Client: The target is a thioesterase family protein from Burkholderiales, with this sequence: MLKLVDDGSPPGPVLFEAVLPVRWGDLDADGHVNNTVMLRYAEEARMQWAAALKLQAEAPDRMPVVAAIACSFHAPVHHPATLRIRVSCSRVGRSSLDLTFAIDALEANAARSCATAYAVWVWVDQATRKSVPIPAPLRALCETPLPA

The starting nanobody, numbered sequentially along its chain, is: QVQLQESGGGLVQAGGSLRLSCAASGRTLSIYSVGWFRQAPGKEREFVAAISSDGGTTKYVDSVKGRFTISRDNSKNTVYLEMNSLKPEDTAVYYCGAFMSNGGVRSRPSDFRYWGQGTQVTVSS

Structure prediction before any mutation:
């Protein structure tokens, strides 16, 4: 079940941080970032995280698919701006992860919460498309280890 | 998962130099931003220096600027802190911390997910 977070705070440990620029072409006719582009920033952060973990190479028998997405918008984003997207996991299932993306604008005088995005990331067998367990290294990262 | 181990601490006279190492195993440091922190007895862990995952951005607390240099060597999977002109107030346990990032640096301890065990630095007057 997707869980919308009102305050823009990560619901748990930050697993990955992406810093991404707002591009001129991201703006709509009203002069702010198109709301659907906010979801693409979350996707970019998720895919950079997957690449850093080398998930395709380490689990070639399975692939991730997005089963659900949502976004809560807190403030408009303008150009120029630099975004910080902090990726957290709010729920770890057998075959799925509930991911949360805190999207902040890093402007000259403040970091400002702009949106919170959500995705349900499901792992399926490459050939059969039936659900399979999350890759073990990813599960380990999402289940927060405590210091000894 | 990444595992961090600090080394290079010890006893040194004021004005001396030390080089700390933060060696990583389990994963390459190239996907992590790394910070050095220090903790004196009875005090909170405080920021010293940080370096981005690509090495392109560094940050230092004002009290160490010009004296300390953070660097990384990805071929050795290690981040270094060169400490020169050491003062008694630099005495602390030094910790390295890491978080996975495409290039940002952070300075708050709560931003770092992985930590080493620490290495003692003692600067005698």
């Amino acid at each position: 079940m997707l869980k919308l977070v009102d305050d823009g705070s990560p619901p748990g440990p930050v697993l990955f941080e992406a810093v991404l620029p707002v591009r001129w072409g991201d703006l709509d006719a009203d002069g702010h970032v198109n709301n659907t582009v906010m979801l693409r920033y979350a996707e970019e952060a998720r895919m950079q995280w997957a690449a850093a973990l080398k998930l395709q190479a380490e689990a070639p028998d399975r692939m991730p698919v997005v089963a659900a997405i949502a976004c809560s918008f807190h403030a408009p984003v303008h150009h120029p701006a630099t975004l910080r997207i902090r990726v957290s996991c709010s729920r770890v299932g057998r075959s799925s992860l509930d991911l949360t993306f805190a999207i902040d604008a890093l402007e000259a005088n403040a970091a400002r919460s702009c949106a919170t995005a959500y995705a349900v990331w499901v792992w399926v067998d490459q050939a059969t498309r039936k659900s399979v367990p999350i890759p073990a290294p990813l599960r380990a990262l999402c289940e927060t280890p405590l210091p000894a | 998962q990444v595992q961090l181990q600090e080394s290079g601490g010890g006893l040194v006279q004021a004005g001396g130099s030390l080089r700390l190492s933060c060696a990583a195993s389990g994963r390459t440091l190239s996907i992590y931003s790394v910070g050095w922190f220090r903790q004196a007895p009875g005090k909170e862990r405080e920021f010293v220096a940080a370096i981005s995952s690509d090495g392109g951005t560094t940050k230092y607390v004002d009290s160490v600027k010009g004296r300390f240099t953070i660097s990384r060597d990805n071929s050795k999977n290690t981040v270094y802190l060169e400490m020169n002109s050491l003062k008694p107030e630099d005495t602390a346990v030094y910790y390295c911390g890491a978080f996975m990032s495409n290039g940002g640096v952070r300075s708050r301890p709560s931003d770092f997910r992985y930590w080493g065990q620490g290495t003692q630095v003692t600067v005698s007057s």

Consultant: All structures and outcomes here are computed predictions, with no affinity measurements behind them.

Client: Is the G103L candidate predicted to be a better binder than the starting design?

Consultant: Yes, predicted better. Gly103, in the binder's CDR3 loop, makes no lasting contact, whereas leucine rests against Val19 on a target strand. Pairing these hydrophobic side chains probably explains the gain. This becomes the best design so far.

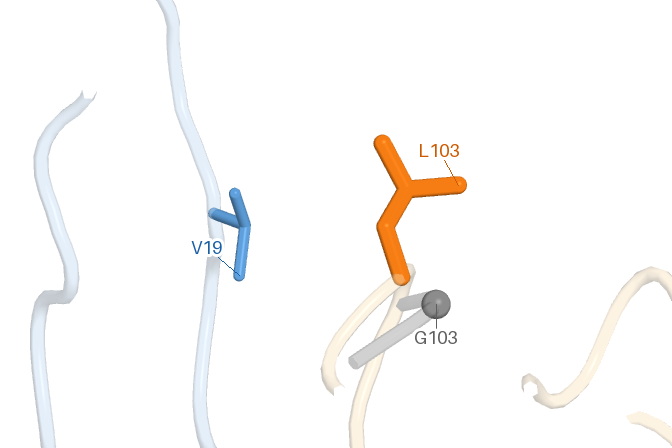
G103L beside the target's Val19, with the old side chain gray, the new one orange and target residues blue. The close-ups each come from a single predicted structure, whose polar contacts are dashed; the discussion ignores those that don't recur across predictions.

Client: How does I31S+D111E compare with the best design so far?

Consultant: It probably outperforms it, and both swaps carry forward. In CDR1, serine keeps isoleucine's contact with the target's helical Ala52, which the binder's Met100 now reaches too. In CDR3, Asp111 had no stable contact, and the longer glutamate grazes the target's Arg84. Neither swap can be credited alone.

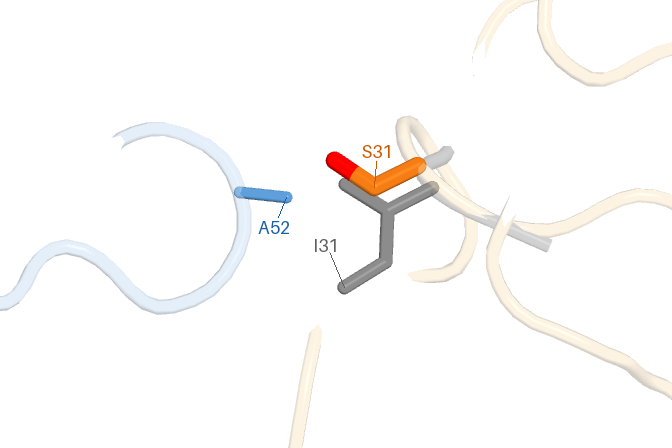
I31S with the target's Ala52.

Client: With R108K, would the binder hold the target more firmly?

Consultant: No, it is predicted to hold about as firmly. Neither residue keeps a contact from this CDR3 position, and the positive charge is preserved, so little change makes sense. Arg108 stays.

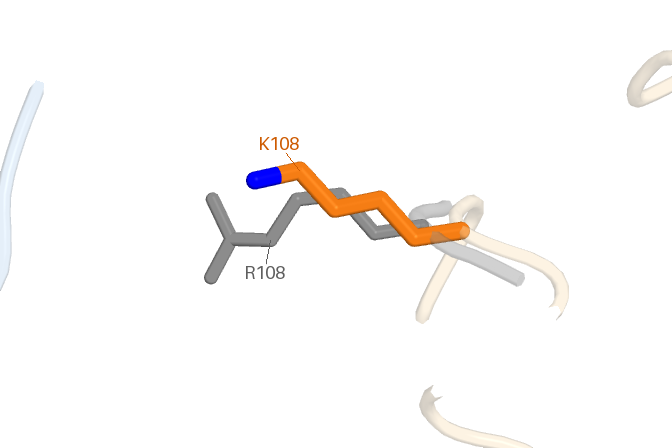
R108K, with no target residue near enough to draw.

Client: Is N102Y predicted to improve binding?

Consultant: No, predicted far worse, so Asn102 stays. This CDR3 asparagine pairs backbones with the target's Glu17, lies against Ala18, and hydrogen-bonds to Gln48 and the Val19 backbone. With tyrosine, no reliable binding arrangement emerges. The ring probably cannot fit where a compact polar side chain serves so many partners.

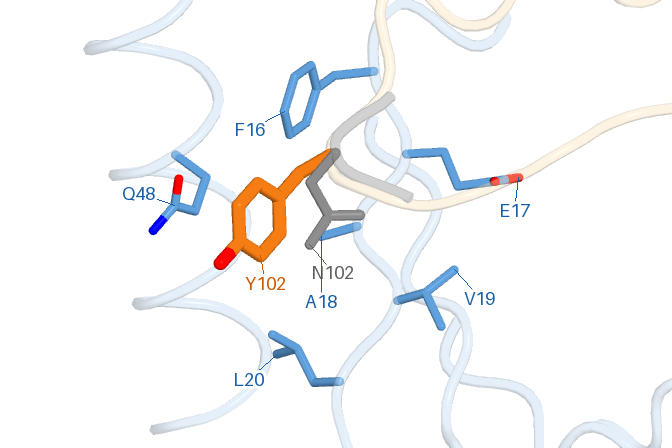
N102Y among the target's Phe16, Glu17, Ala18, Val19, Leu20 and Gln48.

Client: Evaluate S101K against the best design so far.

Consultant: It probably underperforms by a wide margin and is dropped. Ser101 in CDR3 rests on the target's Glu17 and hydrogen-bonds to its backbone. Lysine keeps touching Glu17 and adds a salt bridge, while the binder's Phe99 reaches the target's Val14, but the backbone bond disappears. That short-range bond seems worth more than a charge pair on a flexible side chain.

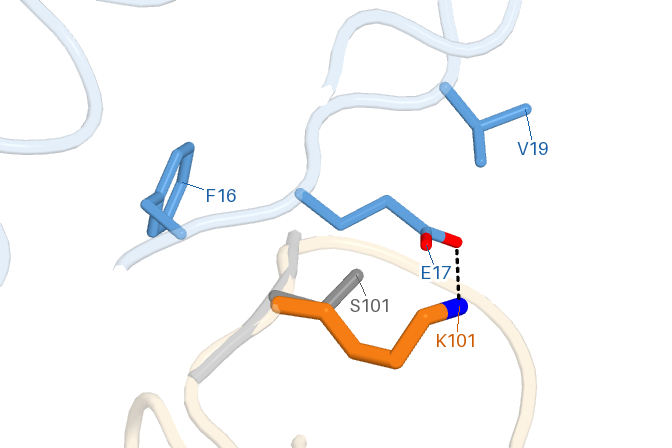
S101K with the target's Phe16, Glu17 and Val19.

Client: Would S31G give a firmer hold?

Consultant: No, the predicted hold is weaker, and Ser31 remains. Serine, like isoleucine before it, touches the target's Ala52, but glycine has no side chain to do so. Losing that contact probably outweighs a new hydrogen bond from the binder's Ser101 to Glu17.

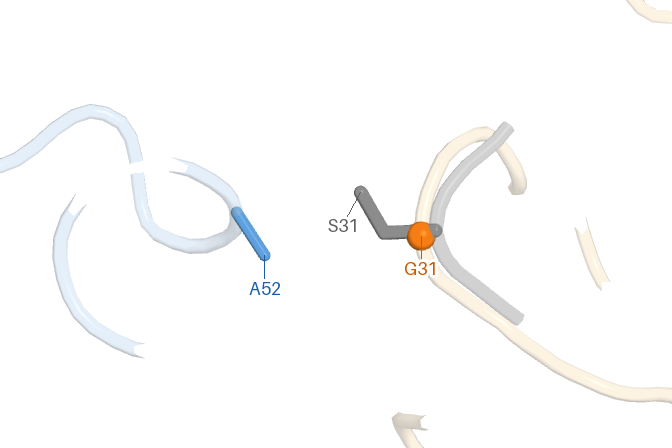
S31G with the target's Ala52.

Client: Is the L103F candidate predicted to be the better binder?

Consultant: No, predicted much worse, so leucine is kept. Leu103 sits against the target's Val19, while the phenylalanine candidate cannot be placed with confidence. Since leucine beat glycine, the site may welcome a hydrophobic side chain yet not suit a rigid ring.

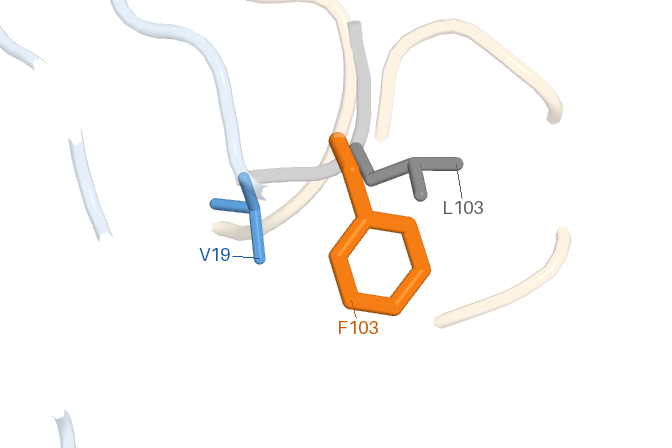
L103F with the target's Val19.

Client: How does R27F affect the binder?

Consultant: It probably underperforms the best design so far and is set aside. Arg27 in CDR1 forms a salt bridge with the target's Glu58 and a hydrogen bond to the Leu53 backbone. Phenylalanine can make neither and finds no replacement partner. New contact between the binder's Arg113 and the target's Thr144 apparently does not compensate.

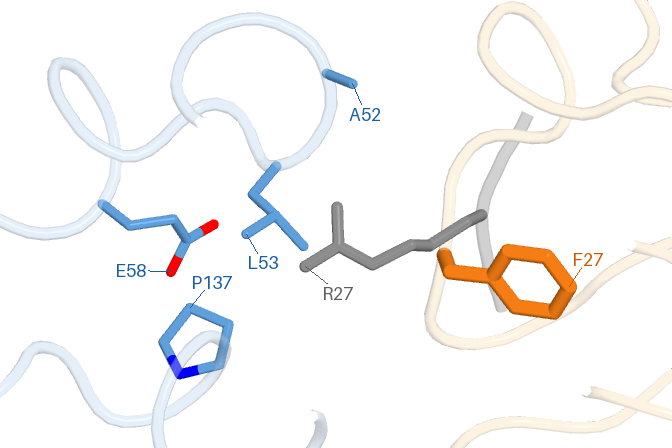
R27F with the target's Ala52, Leu53, Glu58 and Pro137.

Client: Would the binder grip more tightly with G104P?

Consultant: No, far less tightly by prediction, so Gly104 stays. This CDR3 glycine only brushes the target's Glu17 and Val19, yet proline leaves the complex without a dependable model. Such light contacts do not explain that; perhaps the loop needs a backbone shape that proline forbids.

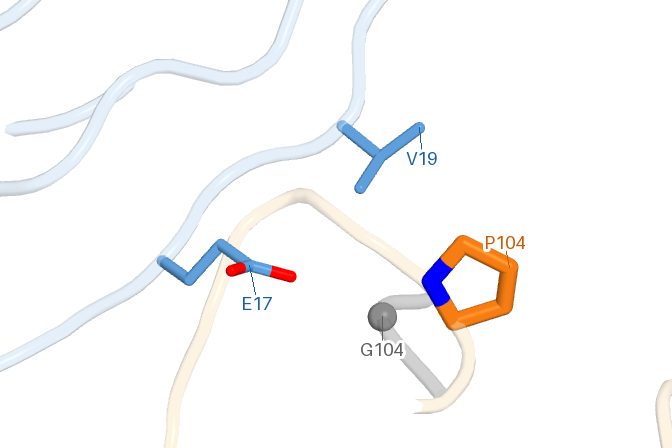
G104P laid onto the earlier design's pose, with the target's Glu17 and Val19.

Client: Is R27I+R113V predicted to bind better?

Consultant: No, predicted far worse, and both arginines are retained. Ile27 gives up the bonds to the target's Glu58 and Leu53 and merely skims Leu141. Arg113, in CDR3, hydrogen-bonds to the backbones of the target's Leu141 and Thr144 and leans on Leu146, whereas valine just grazes Val14 and Pro147.

The binder also shifts. Its Tyr114 settles against Leu141 and Thr144, Ser31 trades packing on Ala52 for a bond to its backbone, and Phe99 leaves Glu17. Removing two polar anchors probably unseats it, though each swap's share is unknown.

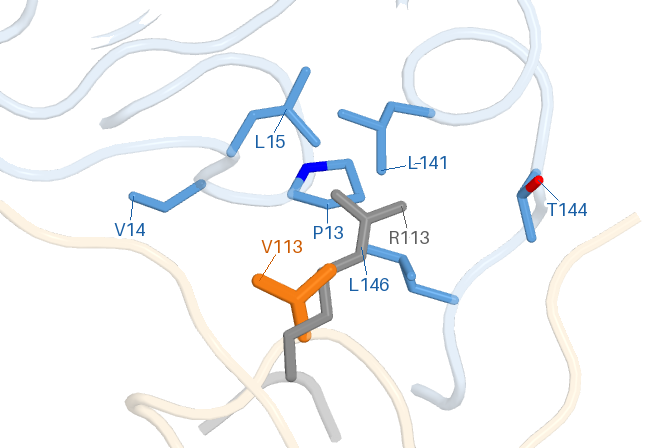
R113V with the target's Pro13, Val14, Leu15, Leu141, Thr144 and Leu146.

Client: Evaluate F99I against the best design so far.

Consultant: It probably falls far short, so Phe99 remains. This CDR3 ring lies against the target's Glu17, while isoleucine contacts Val14 instead. Although the binder's Ser101 gains a hydrogen bond to Glu17, a branched side chain seems a poor substitute for the flat ring.

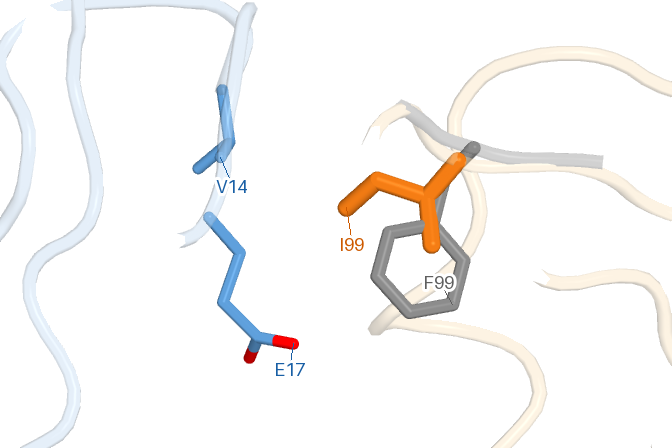
F99I with the target's Val14 and Glu17.

Client: Would Y114N make the hold firmer?

Consultant: No, it is expected to loosen it, and Tyr114 stays. This CDR3 tyrosine lightly touches the target's Leu141, and asparagine loses that contact. The binder's Ser101 gains a bond to Glu17, but Met100 leaves Ala52 and Arg106 approaches the target's like-charged Arg86. The ring may help position the loop.

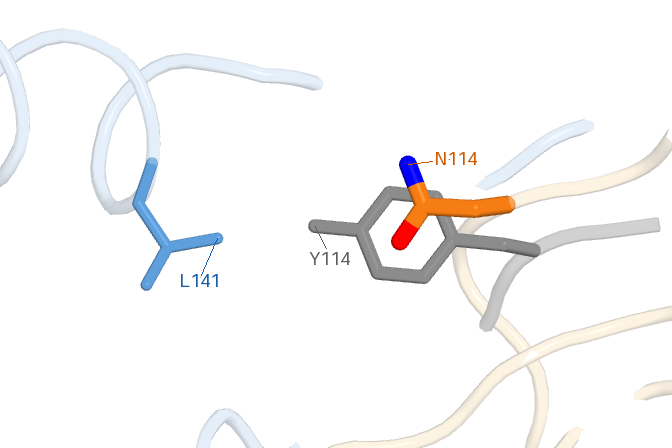
Y114N with the target's Leu141.

Client: Is the N102P+L103R candidate predicted to be the better binder?

Consultant: No, predicted far worse, and neither swap is kept. No trustworthy pose is found, so the explanation is inference. Proline lacks both the backbone NH and the side-chain amide available to Asn102 for bonding with the target's Glu17, Val19 and Gln48. Arginine puts a charge where leucine met hydrophobic Val19. Either could be responsible.

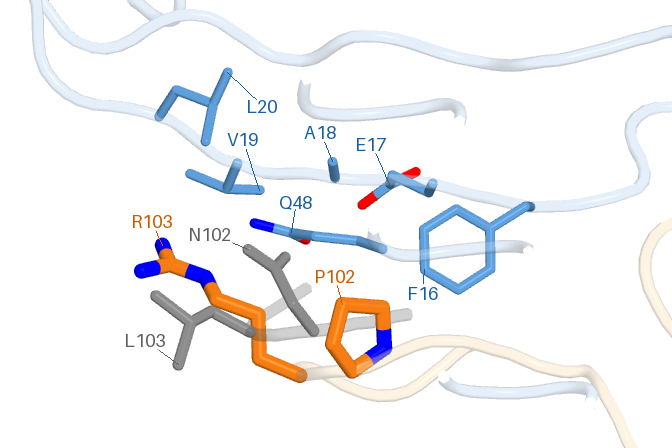
N102P+L103R with the target's Phe16, Glu17, Ala18, Val19, Leu20 and Gln48.

Client: How does F99W compare with the best design so far?

Consultant: It probably underperforms badly and is discarded. Phenylalanine rests on the target's Glu17, but tryptophan yields no convincing complex. With isoleucine also faring poorly, the position seems to need phenylalanine's particular size and shape, beyond being hydrophobic or aromatic.

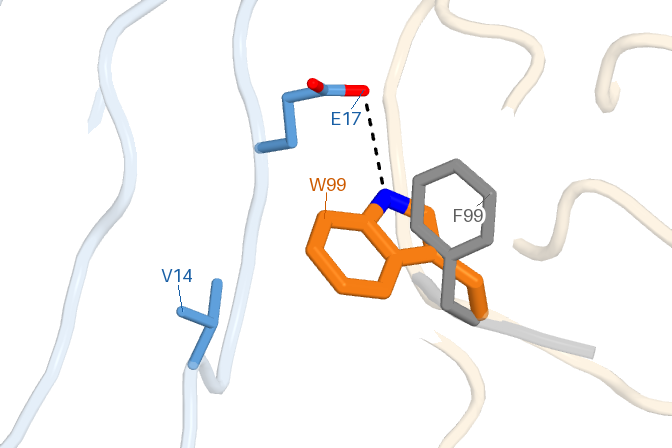
F99W with the target's Val14 and Glu17.

Client: With R106E, would the binder hold on more firmly?

Consultant: Yes, much more firmly by prediction, and the swap is kept. Arg106 in CDR3 forms a salt bridge with the target's Glu17 but sits near positively charged Arg84. Glutamate gives up that bridge, removes the repulsion and pairs with the target's Arg86, probably a better match for this basic patch.

Elsewhere in the binder, Phe99 adds contact with Val14, Ser101 gains a hydrogen bond to Glu17, and Arg113 now packs against Leu141 instead of bonding to its backbone.

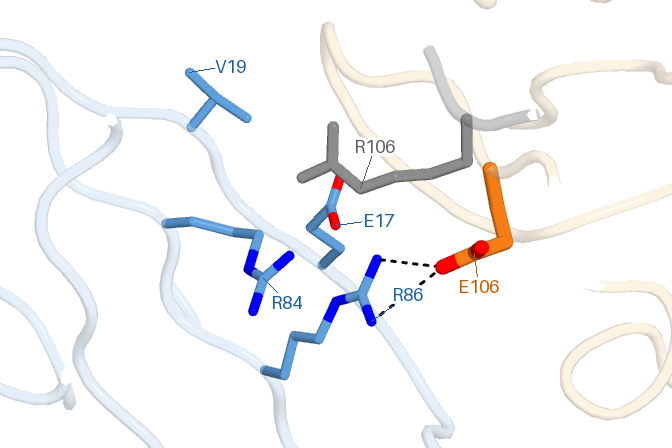
R106E with the target's Glu17, Val19, Arg84 and Arg86.

Client: Which design comes out best overall?

Consultant: The one carrying I31S+G103L+R106E+D111E. It is predicted to bind far better than the start, with a confidently modelled interface. Its sequence is: QVQLQESGGGLVQAGGSLRLSCAASGRTLSSYSVGWFRQAPGKEREFVAAISSDGGTTKYVDSVKGRFTISRDNSKNTVYLEMNSLKPEDTAVYYCGAFMSNLGVESRPSEFRYWGQGTQVTVSS

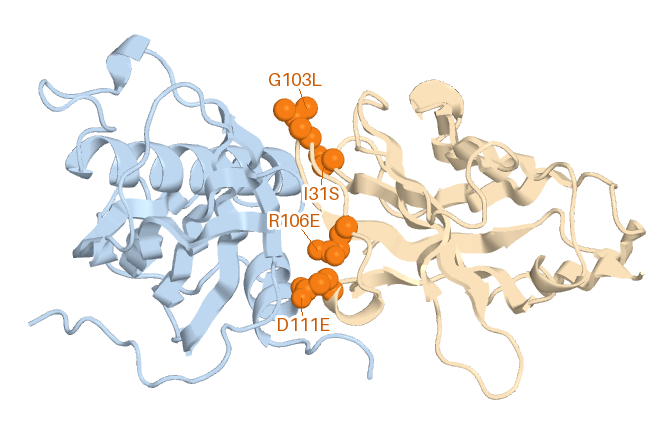
The whole final complex, with the target pale blue, the binder pale orange and side chains that differ from the start as orange spheres.

Client: What does this target want from a binder?

Consultant: The predictions favor a CDR3 that runs along the target strand from Phe16 to Val19. Met100 and Asn102 pair backbones with Glu17, and Met100 also packs against Phe16, Ala52 and Leu53. This stretch prefers phenylalanine at binder position 99, small polar serine and asparagine at 101 and 102, and glycine at 104. Leucine is favored at 103, although its Val19 contact is not among the final model's steady ones.

Around that core, they favor an acidic residue at 106 facing the target's Arg86, arginine at 27 for Glu58, and a side chain at 31 that reaches Ala52. The binder's Arg113 and framework Trp115 engage the target from Leu141 to Pro147, and tyrosine between them does better than asparagine.

They argue against larger rings at 99, 102 or 103, proline at 104, positive charge at 106, and trading hydrogen bonds to the target's backbone for a salt bridge or a hydrophobic side chain.